# A nanobody against the helical face of Borreliaceae HPr

The nanobody covered a mostly helical face of the phosphocarrier protein HPr from Borreliaceae. A phenylalanine and a leucine formed a hydrophobic patch there, bordered by serines, lysines and an arginine. All structures and outcomes below came from a structural model, so they are plausible predictions that remain untested.

Target sequence: MVKKEATIKAINGLHVRPASTFVKRAKEYISDVSIEADGKSVSGKSLFRLQTLELSVGKKLLVCADGADEERAANELAELIESFKE

Starting nanobody: QVQLVESGGGLVQAGGSLRLSCAASGSISGFHNMGWYRQAPGKQRDFLAVIEYSGKTQYADSVKGRFTISRDNAKNTAYLQMNSLKVEDTAVYYCAAEPDPSTGDLYWGQGTQVTVSS

A model of the two together, with the target as the first chain:
């Protein structure tokens, strides 16, 4: 299992559009992907579960990946989260 | 093929109530998650509520206490009861359904307009 920290840069948070993009990308990895924030952990491959975290700009989270491609998944997904600007 | 059909939208006075329905049909007989989003003009699509097959629910803070999600698993149908409606609740309301969270496949309805007048 690999955990990578990311900070929400999107001014509107991880709302449905960037969250959908994240989920679509997360499904391309073999690893199980989860997002940890505020003491909660949810699947990073489920839009509904991800949205329950209500991640606003400036919030810190952990991208957790566990599987054959865990290091690449955690790194690339953390970078993706920080790439969202709106 | 999976199809989501929304109903119950319309025009309502502020302070009023509406009940939205979303019937799921097609090759999938059950959905782990069903839920609702909305999109106001010029805004992003916002999460409102989700209900799991078990009946477990979660709500966005903006609607907690005013909106109630429920489901009838035998009919593959989810409902959104909206009480104490405000003008700012005016939006297109979208049903979404997720058969299996592990795959993340997500289906959307075409949306139903809700207009709240002052």
């Amino acid at each position: 299992m690999v955990k990578k920290e990311a900070t929400i840069k999107a001014i509107n948070g991880l709302h449905v559009r960037p969250a959908s993009t994240f989920v679509k990308r997360a499904k391309e990895y073999i690893s199980d992907v989860s997002i940890e924030a505020d003491g909660k952990s949810v699947s990073g491959k489920s839009l509904f579960r991800l949205q329950t975290l209500e991640l606003s700009v400036g919030k810190k989270l952990l991208v957790c990946a566990d599987g054959a491609d865990e290091e690449r998944a955690a790194n690339e997904l953390a970078e993706l989260i920080e790439s969202f600007k709106e | 093929q999976v199809q989501l059909v929304e109903s119950g939208g319309g025009l309502v006075q502020a302070g009023g109530s509406l009940r939205l329905s979303c019937a799921a049909s097609g090759s999938i007989s059950g959905f782990h998650n069903m839920g609702w989003y909305r999109q106001a003009p010029g805004k992003q699509r916002d999460f409102l509520a989700v209900i799991e097959y078990s009946g477990k629910t979660q709500y966005a803070d903006s609607v907690k206490g005013r909106f109630t999600i429920s489901r009838d698993n035998a009919k593959n149908t989810a409902y959104l009861q909206m009480n104490s409606l405000k003008v700012e609740d005016t939006a297109v309301y979208y049903c979404a359904a997720e058969p299996d969270p592990s795959t993340g496949d997500l289906y959307w309805g075409q949306g139903t307009q809700v207009t709240v007048s002052s």

Numbering ran sequentially along each chain, without an antibody scheme. Each step was compared with the parent sequence, meaning the best design up to that point.

## CDR3 and its surroundings

The first step put serine in place of Thr103, a CDR3 residue that grazed target Lys27 and Lys45. Predicted binding was essentially unchanged, and the swap was not kept. Ser103 made a backbone hydrogen bond to target Lys27, and binder Gln58 gained a hydrogen bond to target Thr52, with no evident benefit.

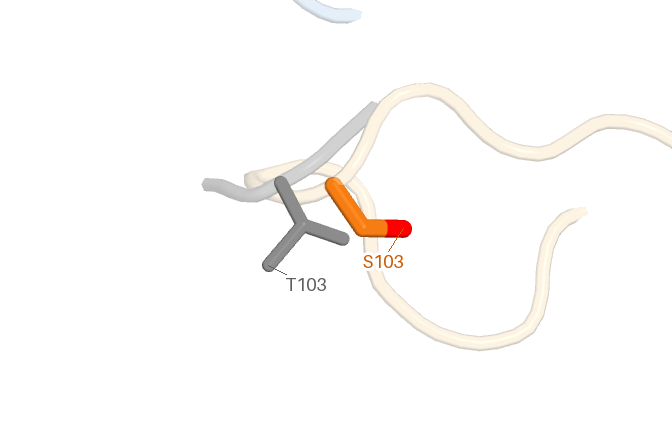
Serine in place of Thr103, with the old side chain gray and the new one orange; target residues, blue in these views, were too distant to draw. Only one of the repeated predictions is pictured each time, with dashes for its possible hydrogen bonds; a bond that most other predictions lack is treated as absent in the text.

Next came proline in place of Gly35, aspartate in place of Tyr59, tyrosine in place of Ala96 and valine in place of Leu106. Ala96 and Leu106 had rested against target Phe48, the leucine also against target Leu47, while Gly35 and Tyr59 skimmed target Phe48 and Glu54, respectively. Computed binding went down sharply, and the variant was dropped. No reliable pose emerged, though strand distortion by proline or crowding by tyrosine seemed plausible.

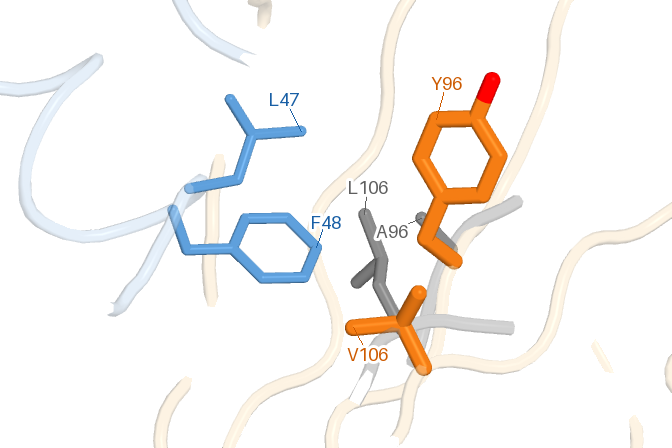
Valine in place of Leu106 and tyrosine in place of Ala96, overlaid on the parent pose beside target Leu47 and Phe48.

Alanine in place of Glu52 was combined with tryptophan in place of Tyr59, tyrosine in place of Ala97 and aspartate in place of Ser102. Glu52 had formed a salt bridge with target Arg49; the others had only brushed target Glu54, Phe48 and Lys45, respectively. This variant underperformed in silico and was set aside. Its placement was uncertain, leaving the removed salt bridge as just one possible cause.

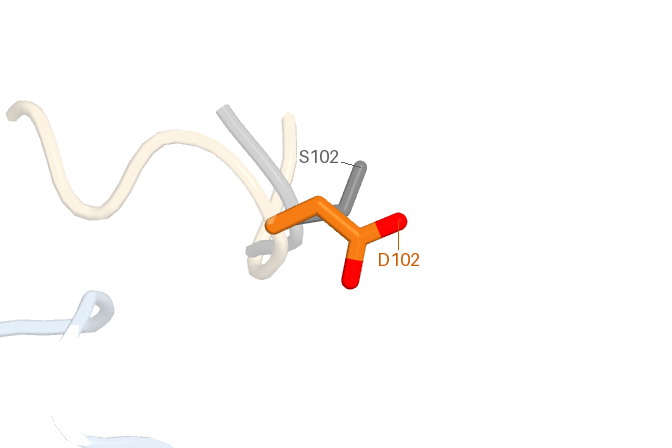
Aspartate in place of Ser102, overlaid on the parent pose, with no target residue near enough to draw.

## CDR2 and the polar contacts

Threonine in place of Gln58 shortened a CDR2 side chain lying against target Thr52. Computed binding held about level, so the parent sequence stayed. Threonine preserved the contact, which suggested that glutamine's length was unnecessary.

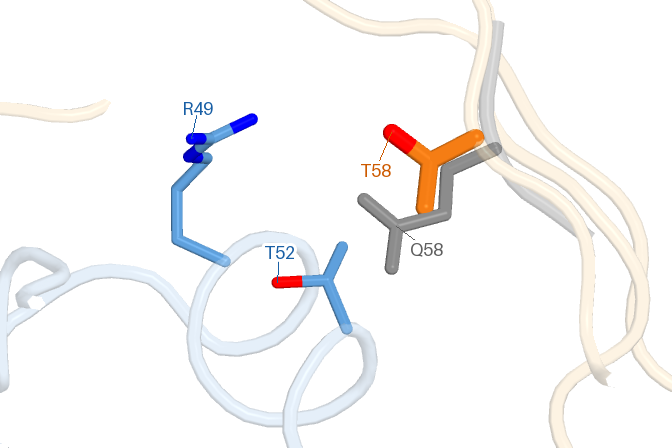
Threonine in place of Gln58, with target Arg49 and Thr52.

The following step put aspartate in place of Glu52, aspartate in place of Ser102 and alanine in place of Gly104. The old residues had, in turn, paired with target Arg49, grazed target Lys45 and made a backbone hydrogen bond to target Lys27. Predicted binding was stronger, and this became the parent sequence. The salt bridge and backbone bond survived, while Asp102 lightly touched target Lys27, Ser43 and Lys45. An acid near those lysines may have helped, but no swap was tested alone.

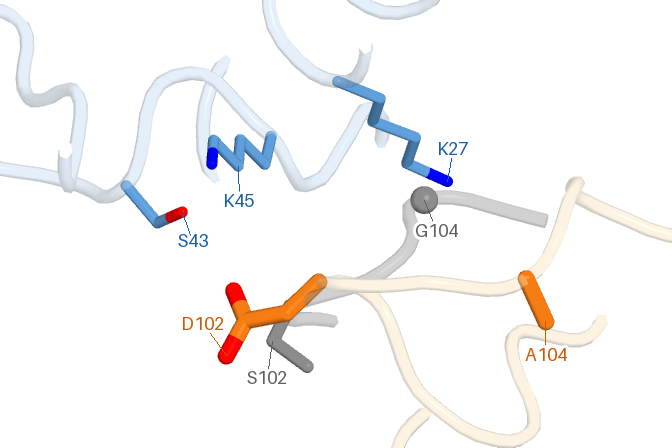
Alanine in place of Gly104 and aspartate in place of Ser102 near target Lys27, Ser43 and Lys45, with the old binder overlaid on the new pose.

Leucine in place of Met34 came with methionine in place of Gln58, glutamine in place of Glu98 and phenylalanine in place of Leu106. Gln58 had hydrogen-bonded to target Thr52, and Glu98 to target Ser46 and the backbone of target Leu47. Glu98 and Leu106 had also pressed on target Phe48, which Met34 scarcely reached. The combination underperformed badly in silico and was discarded. Without a dependable pose, disturbed hydrogen bonding was only a guess.

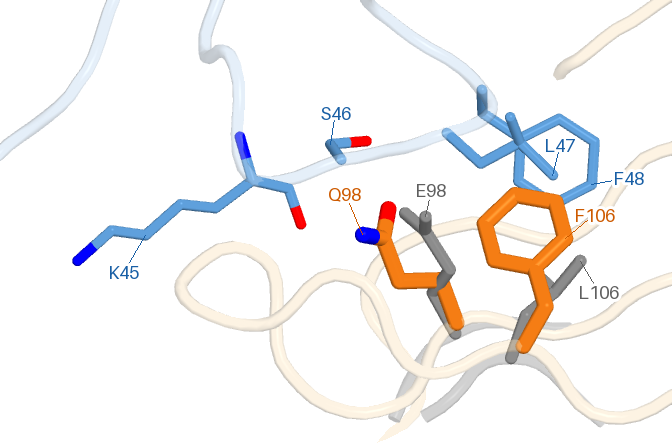
Glutamine in place of Glu98 and phenylalanine in place of Leu106, overlaid on the parent pose with target Lys45, Ser46, Leu47 and Phe48.

Another step introduced asparagine in place of Asp52, leucine in place of Ala97, isoleucine in place of Glu98 and valine in place of Asp105. Asp52 had paired with target Arg49, and Glu98 had engaged target Ser46 through Phe48. Ala97 and Asp105 had marginal contact with target Phe48 and Lys27, respectively. Predicted binding was far weaker, and nothing was kept. The complex could not be placed confidently, but stripping three acids from a binder facing basic residues may have been costly.

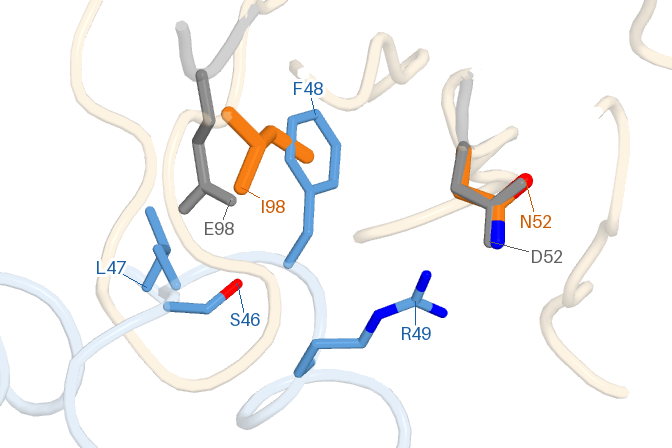
Isoleucine in place of Glu98 and asparagine in place of Asp52, overlaid on the parent pose with target Ser46, Leu47, Phe48 and Arg49.

Threonine in place of Gln58 then returned, in a parent sequence whose glutamine both leaned on and hydrogen-bonded to target Thr52. This time it outperformed in silico and was carried forward. Thr58 retained the packing without that bond, so the contacts did not explain the gain. The swap's value apparently depended on the surrounding sequence.

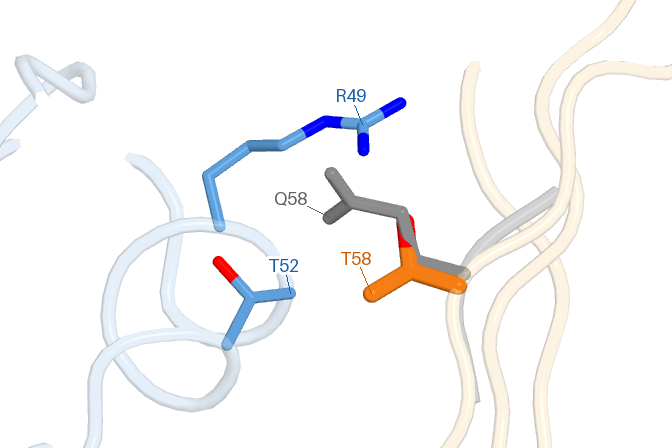
Threonine in place of Gln58, shown beside target Arg49 and Thr52.

Valine in place of Thr58 exchanged a hydroxyl for a methyl group on the residue touching target Thr52. Computed binding went down steeply, so threonine stayed. Valine made the same contact with nearly the same shape, suggesting that polarity, which threonine and glutamine shared, mattered here.

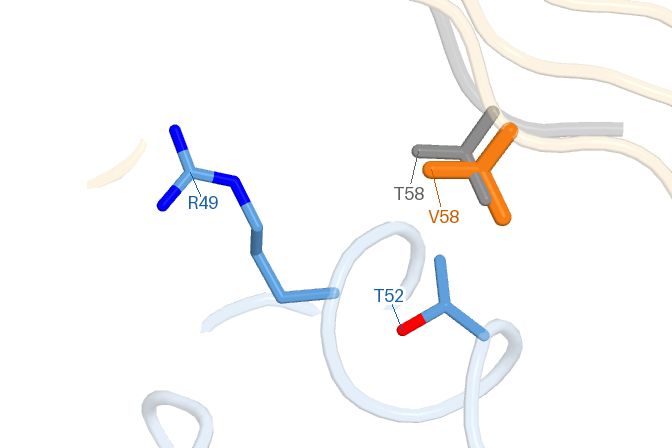
Valine in place of Thr58, with target Arg49 and Thr52.

## CDR1 and CDR3 around target Phe48

Glycine in place of Asn33 accompanied aspartate in place of Pro101 and serine in place of Ala104. Asn33 had lain against target Phe48 and Pro101 against target Ser46, and both Pro101 and Ala104 had backbone hydrogen bonds to target Lys27. Predicted binding was much weaker, and the parent sequence stood. Ser104 kept its bond, but Gly33 and Asp101 hardly reached the target, and binder framework residues Tyr37 and Phe47 lost packing. Adding glycine and removing proline may have loosened the loops.

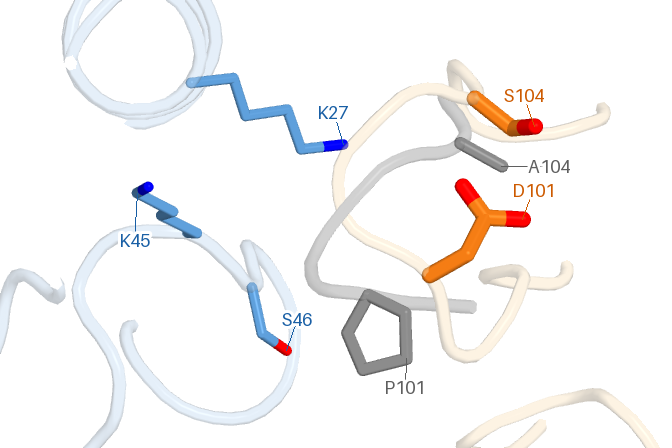
Aspartate in place of Pro101 and serine in place of Ala104, with target Lys27, Lys45 and Ser46.

Glutamate in place of Asn33 changed only that CDR1 neighbor of target Phe48. It underperformed heavily in silico and was not retained. Glu33 kept the packing and added a salt bridge to target Arg49, but binder Glu98 lost its bond to the target Leu47 backbone, and binder Arg45 and Pro101 lost packing. Repulsion among the binder's acids may have outweighed the new ion pair.

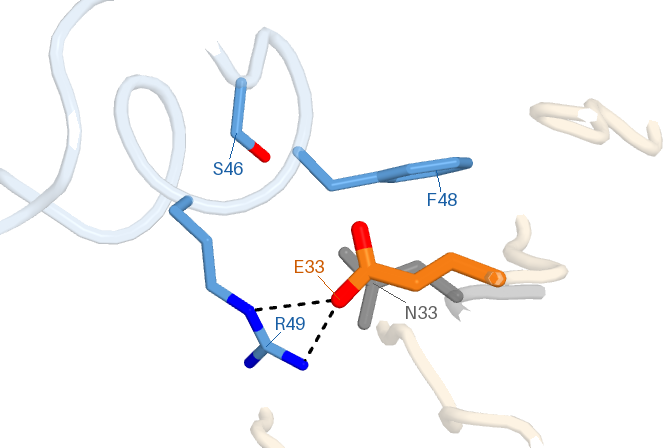
Glutamate in place of Asn33, with target Ser46, Phe48 and Arg49.

Leucine in place of Asn33 followed, with valine in place of Ala96 and glutamate in place of Asp102. Asn33 and Ala96 had flanked target Phe48, while Asp102 skimmed target Lys27, Ser43 and Lys45. Computed binding went far down, and the swaps were dropped. Both larger hydrophobic residues still met target Phe48, and Leu33 reached target Arg49, but Glu102 had no stable partner. Binder Glu98 and Pro101 lost hydrogen bonds as others formed, possibly because the extra bulk shifted CDR3.

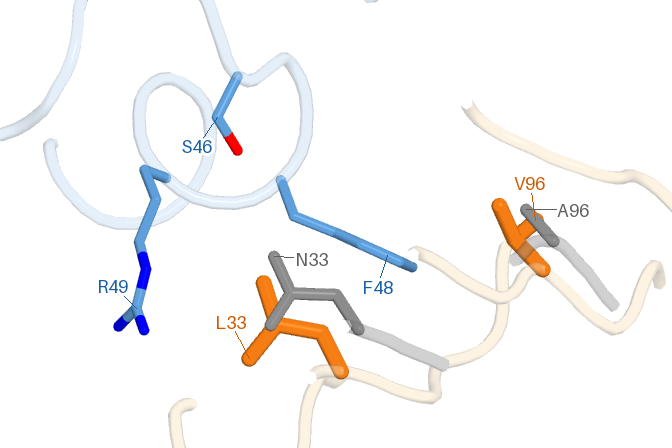
Leucine in place of Asn33 and valine in place of Ala96, with target Ser46, Phe48 and Arg49.

The next variant carried serine in place of Gly35, threonine in place of Ala104 and phenylalanine in place of Leu106. Gly35 had grazed target Phe48, Ala104 had bonded to target Lys27, and Leu106 had covered target Leu47 and Phe48. Weaker predicted binding left the parent sequence unchanged. Ser35 now met target Phe48 and Thr104 kept the backbone bond, but Phe106 lay against target Val23, Lys24 and Leu47. Both it and binder Phe47 had left target Phe48, perhaps a poor trade.

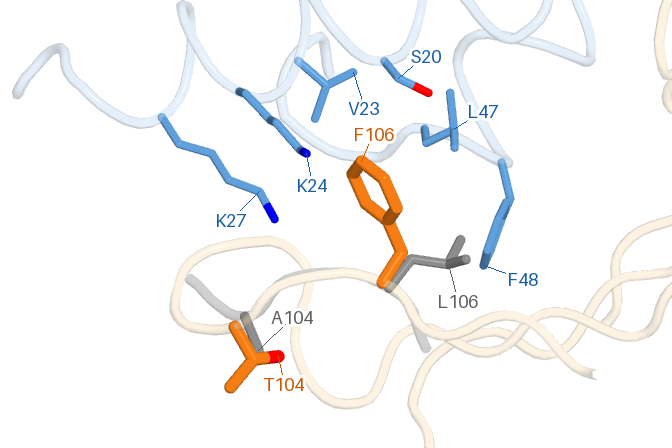
Phenylalanine in place of Leu106 and threonine in place of Ala104, with target Ser20, Val23, Lys24, Lys27, Leu47 and Phe48.

Tyrosine in place of Gly35 was tried with methionine in place of Ala97, glutamine in place of Asp102 and tyrosine in place of Thr103. The old contacts were all faint, with target Phe48 for the first pair and around target Lys27 for the second. In silico, the variant underperformed by a wide margin and went no further. No trustworthy pose was available, although tyrosine may have overfilled the space at binder position 35.

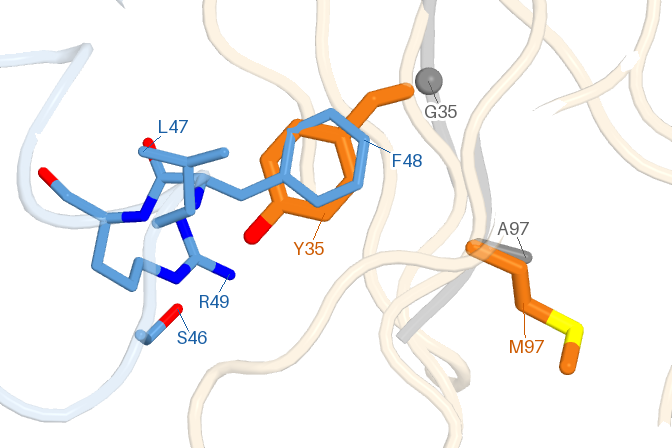
Tyrosine in place of Gly35 and methionine in place of Ala97, overlaid on the parent pose with target Ser46, Leu47, Phe48 and Arg49.

Then came glycine in place of Ala96, leucine in place of Pro101, glycine in place of Asp105 and asparagine in place of Leu106. Ala96 and Leu106 had bordered target Phe48, Pro101 had engaged target Lys27 and Ser46, and Asp105 had brushed that lysine. Predicted binding was far weaker, and the set was rejected. Leu101 still touched target Ser46, but Gly105 lacked a steady contact, Gly96 hardly reached target Phe48 and Asn106 met only target Leu47. Thinner hydrophobic cover probably contributed, even though binder Trp108 now reached the phenylalanine.

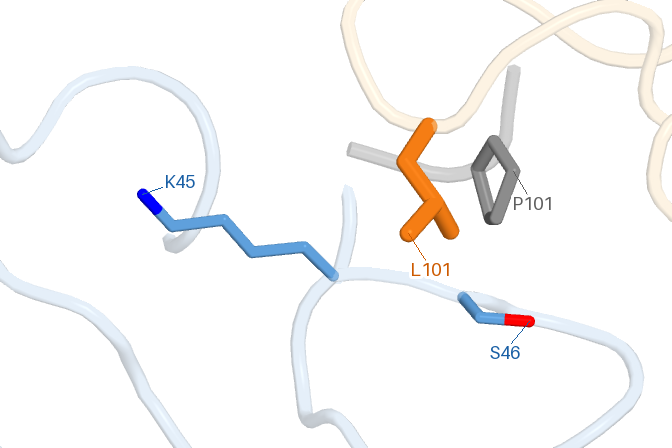
Leucine in place of Pro101, with target Lys45 and Ser46.

## The CDR2 flank and the CDR3 loop

Proline in place of Thr57 altered a CDR2 position with no lasting target contact. Computed binding went up, and the swap joined the parent sequence. Proline made no steady contact either, so any explanation was indirect; it may have stiffened the backbone beside binder Thr58.

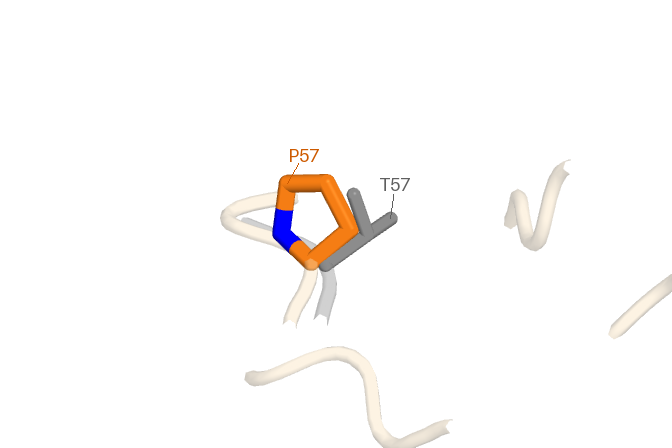
Proline in place of Thr57, with no target residue close enough to show.

Serine in place of Thr103 came up again, with the threonine now lacking a stable target partner. The variant underperformed in silico and was not adopted. Ser103 formed a backbone-to-backbone hydrogen bond with target Leu47, and binder Asp52 regained a salt bridge to target Arg49. However, binder Glu98 lost its bond to target Leu47, and binder Pro101 switched its bond from target Lys27 to Ser46. Ser103 and Glu98 may have competed for the same stretch of target backbone.

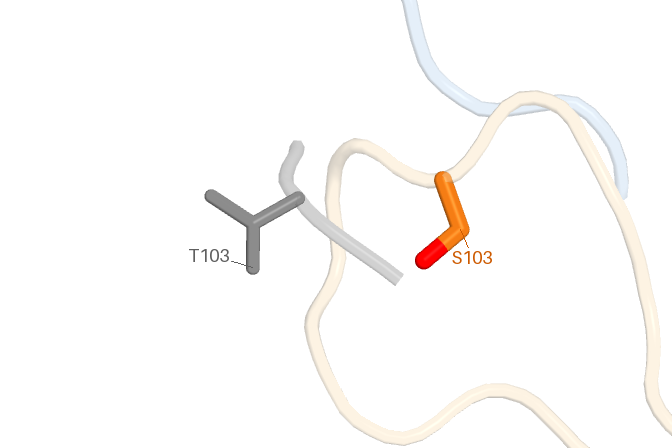
Serine in place of Thr103, with the old binder overlaid on the new pose and no target residue near enough to draw.

Serine in place of Thr103 was next combined with glutamate in place of Asn33, alanine in place of Glu98 and glutamate in place of Asp100. Asn33 had touched target Phe48 and hydrogen-bonded to target Arg49, Glu98 had held target Ser46 through Phe48, and the other two had no steady partners. Predicted binding was stronger, and all four swaps were kept.

Glu33 formed a salt bridge with target Arg49, Ala98 rested on target Phe48, and Ser103 bonded to the target Leu47 backbone, while Glu100 stayed free. Binder Asp102 took over the backbone bond to target Lys27. Since Glu33 and Ser103 had each underperformed alone, removing Glu98 plausibly relieved both repulsion and competition, though that swap was never isolated.

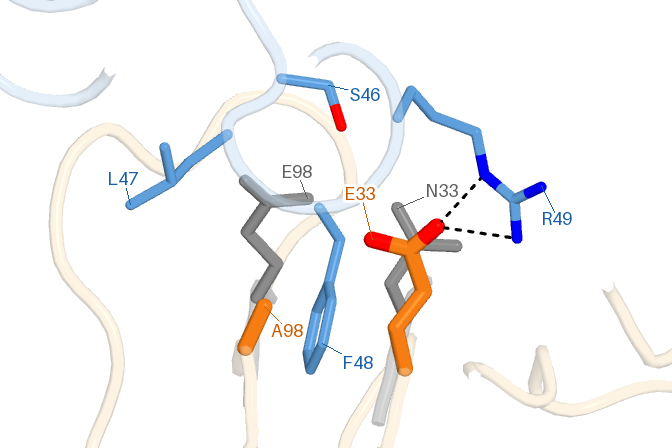
Glutamate in place of Asn33 and alanine in place of Glu98, with target Ser46, Leu47, Phe48 and Arg49.

Lysine in place of Tyr59 came with glutamate in place of Ala104 and alanine in place of Leu106. Tyr59 had grazed target Glu54, Ala104 had nestled against target Val23 and Lys24 with a backbone bond to target Ser20, and Leu106 had covered target Leu47 and Phe48. Computed binding went down greatly, and the parent sequence remained. The pose was unresolved, but crowding at the helix and lost hydrophobic packing were reasonable suspects.

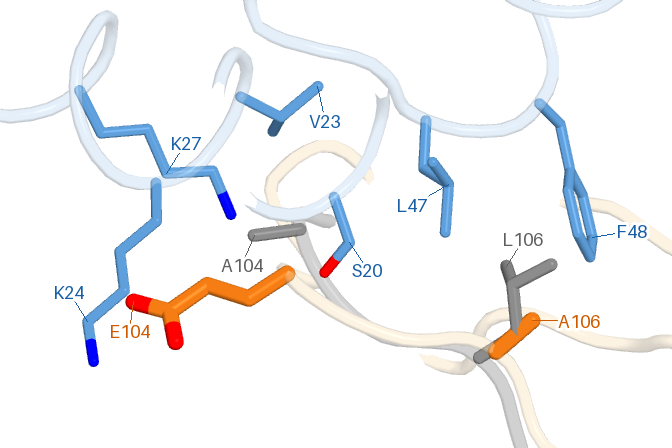
Glutamate in place of Ala104 and alanine in place of Leu106, with target Ser20, Val23, Lys24, Lys27, Leu47 and Phe48.

## The interface as a whole

The best design overall was: QVQLVESGGGLVQAGGSLRLSCAASGSISGFHEMGWYRQAPGKQRDFLAVIDYSGKPTYADSVKGRFTISRDNAKNTAYLQMNSLKVEDTAVYYCAAAPEPDSADLYWGQGTQVTVSS

It carried Glu33, Asp52, Pro57, Thr58, Ala98, Glu100, Asp102, Ser103 and Ala104. Its predicted binding was far stronger than the starting nanobody's, and its interface was modelled with confidence.

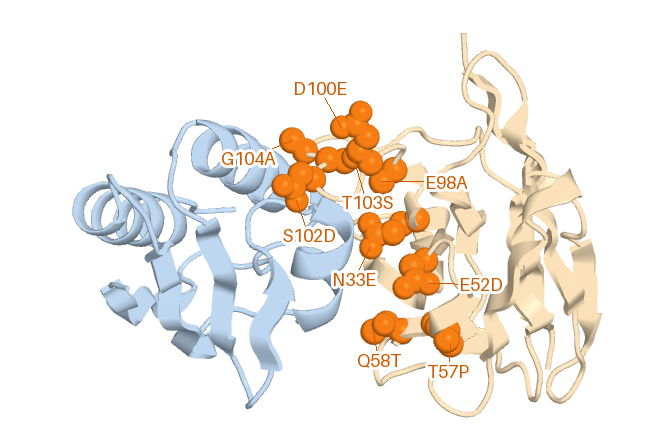
The final complex, with HPr pale blue, the nanobody pale orange and side chains that differ from the start as orange spheres.

The predictions favored a snug enclosure of target Phe48, built from binder Glu33, Tyr37, Phe47, Val50, Ala98 and Leu106, with binder Tyr37 and Trp108 covering target Val16. Leucine at binder position 106, glycine at 35 and alanine at 96 and 97 were best left alone. Every variant that changed them underperformed in silico, although always alongside other swaps.

Around that core, the predictions favored an acid facing target Arg49, a small polar side chain at binder position 58 and proline beside it. They also favored a CDR3 whose backbone bonded to target Ser20, Lys27, Ser46 and Leu47, with a small Ala104 against the helix and with Asp102 and Asp105 beside target lysines. They argued against valine at binder position 58, added bulk or gaps around target Phe48, and introducing Glu33 while the binder still carried Glu98.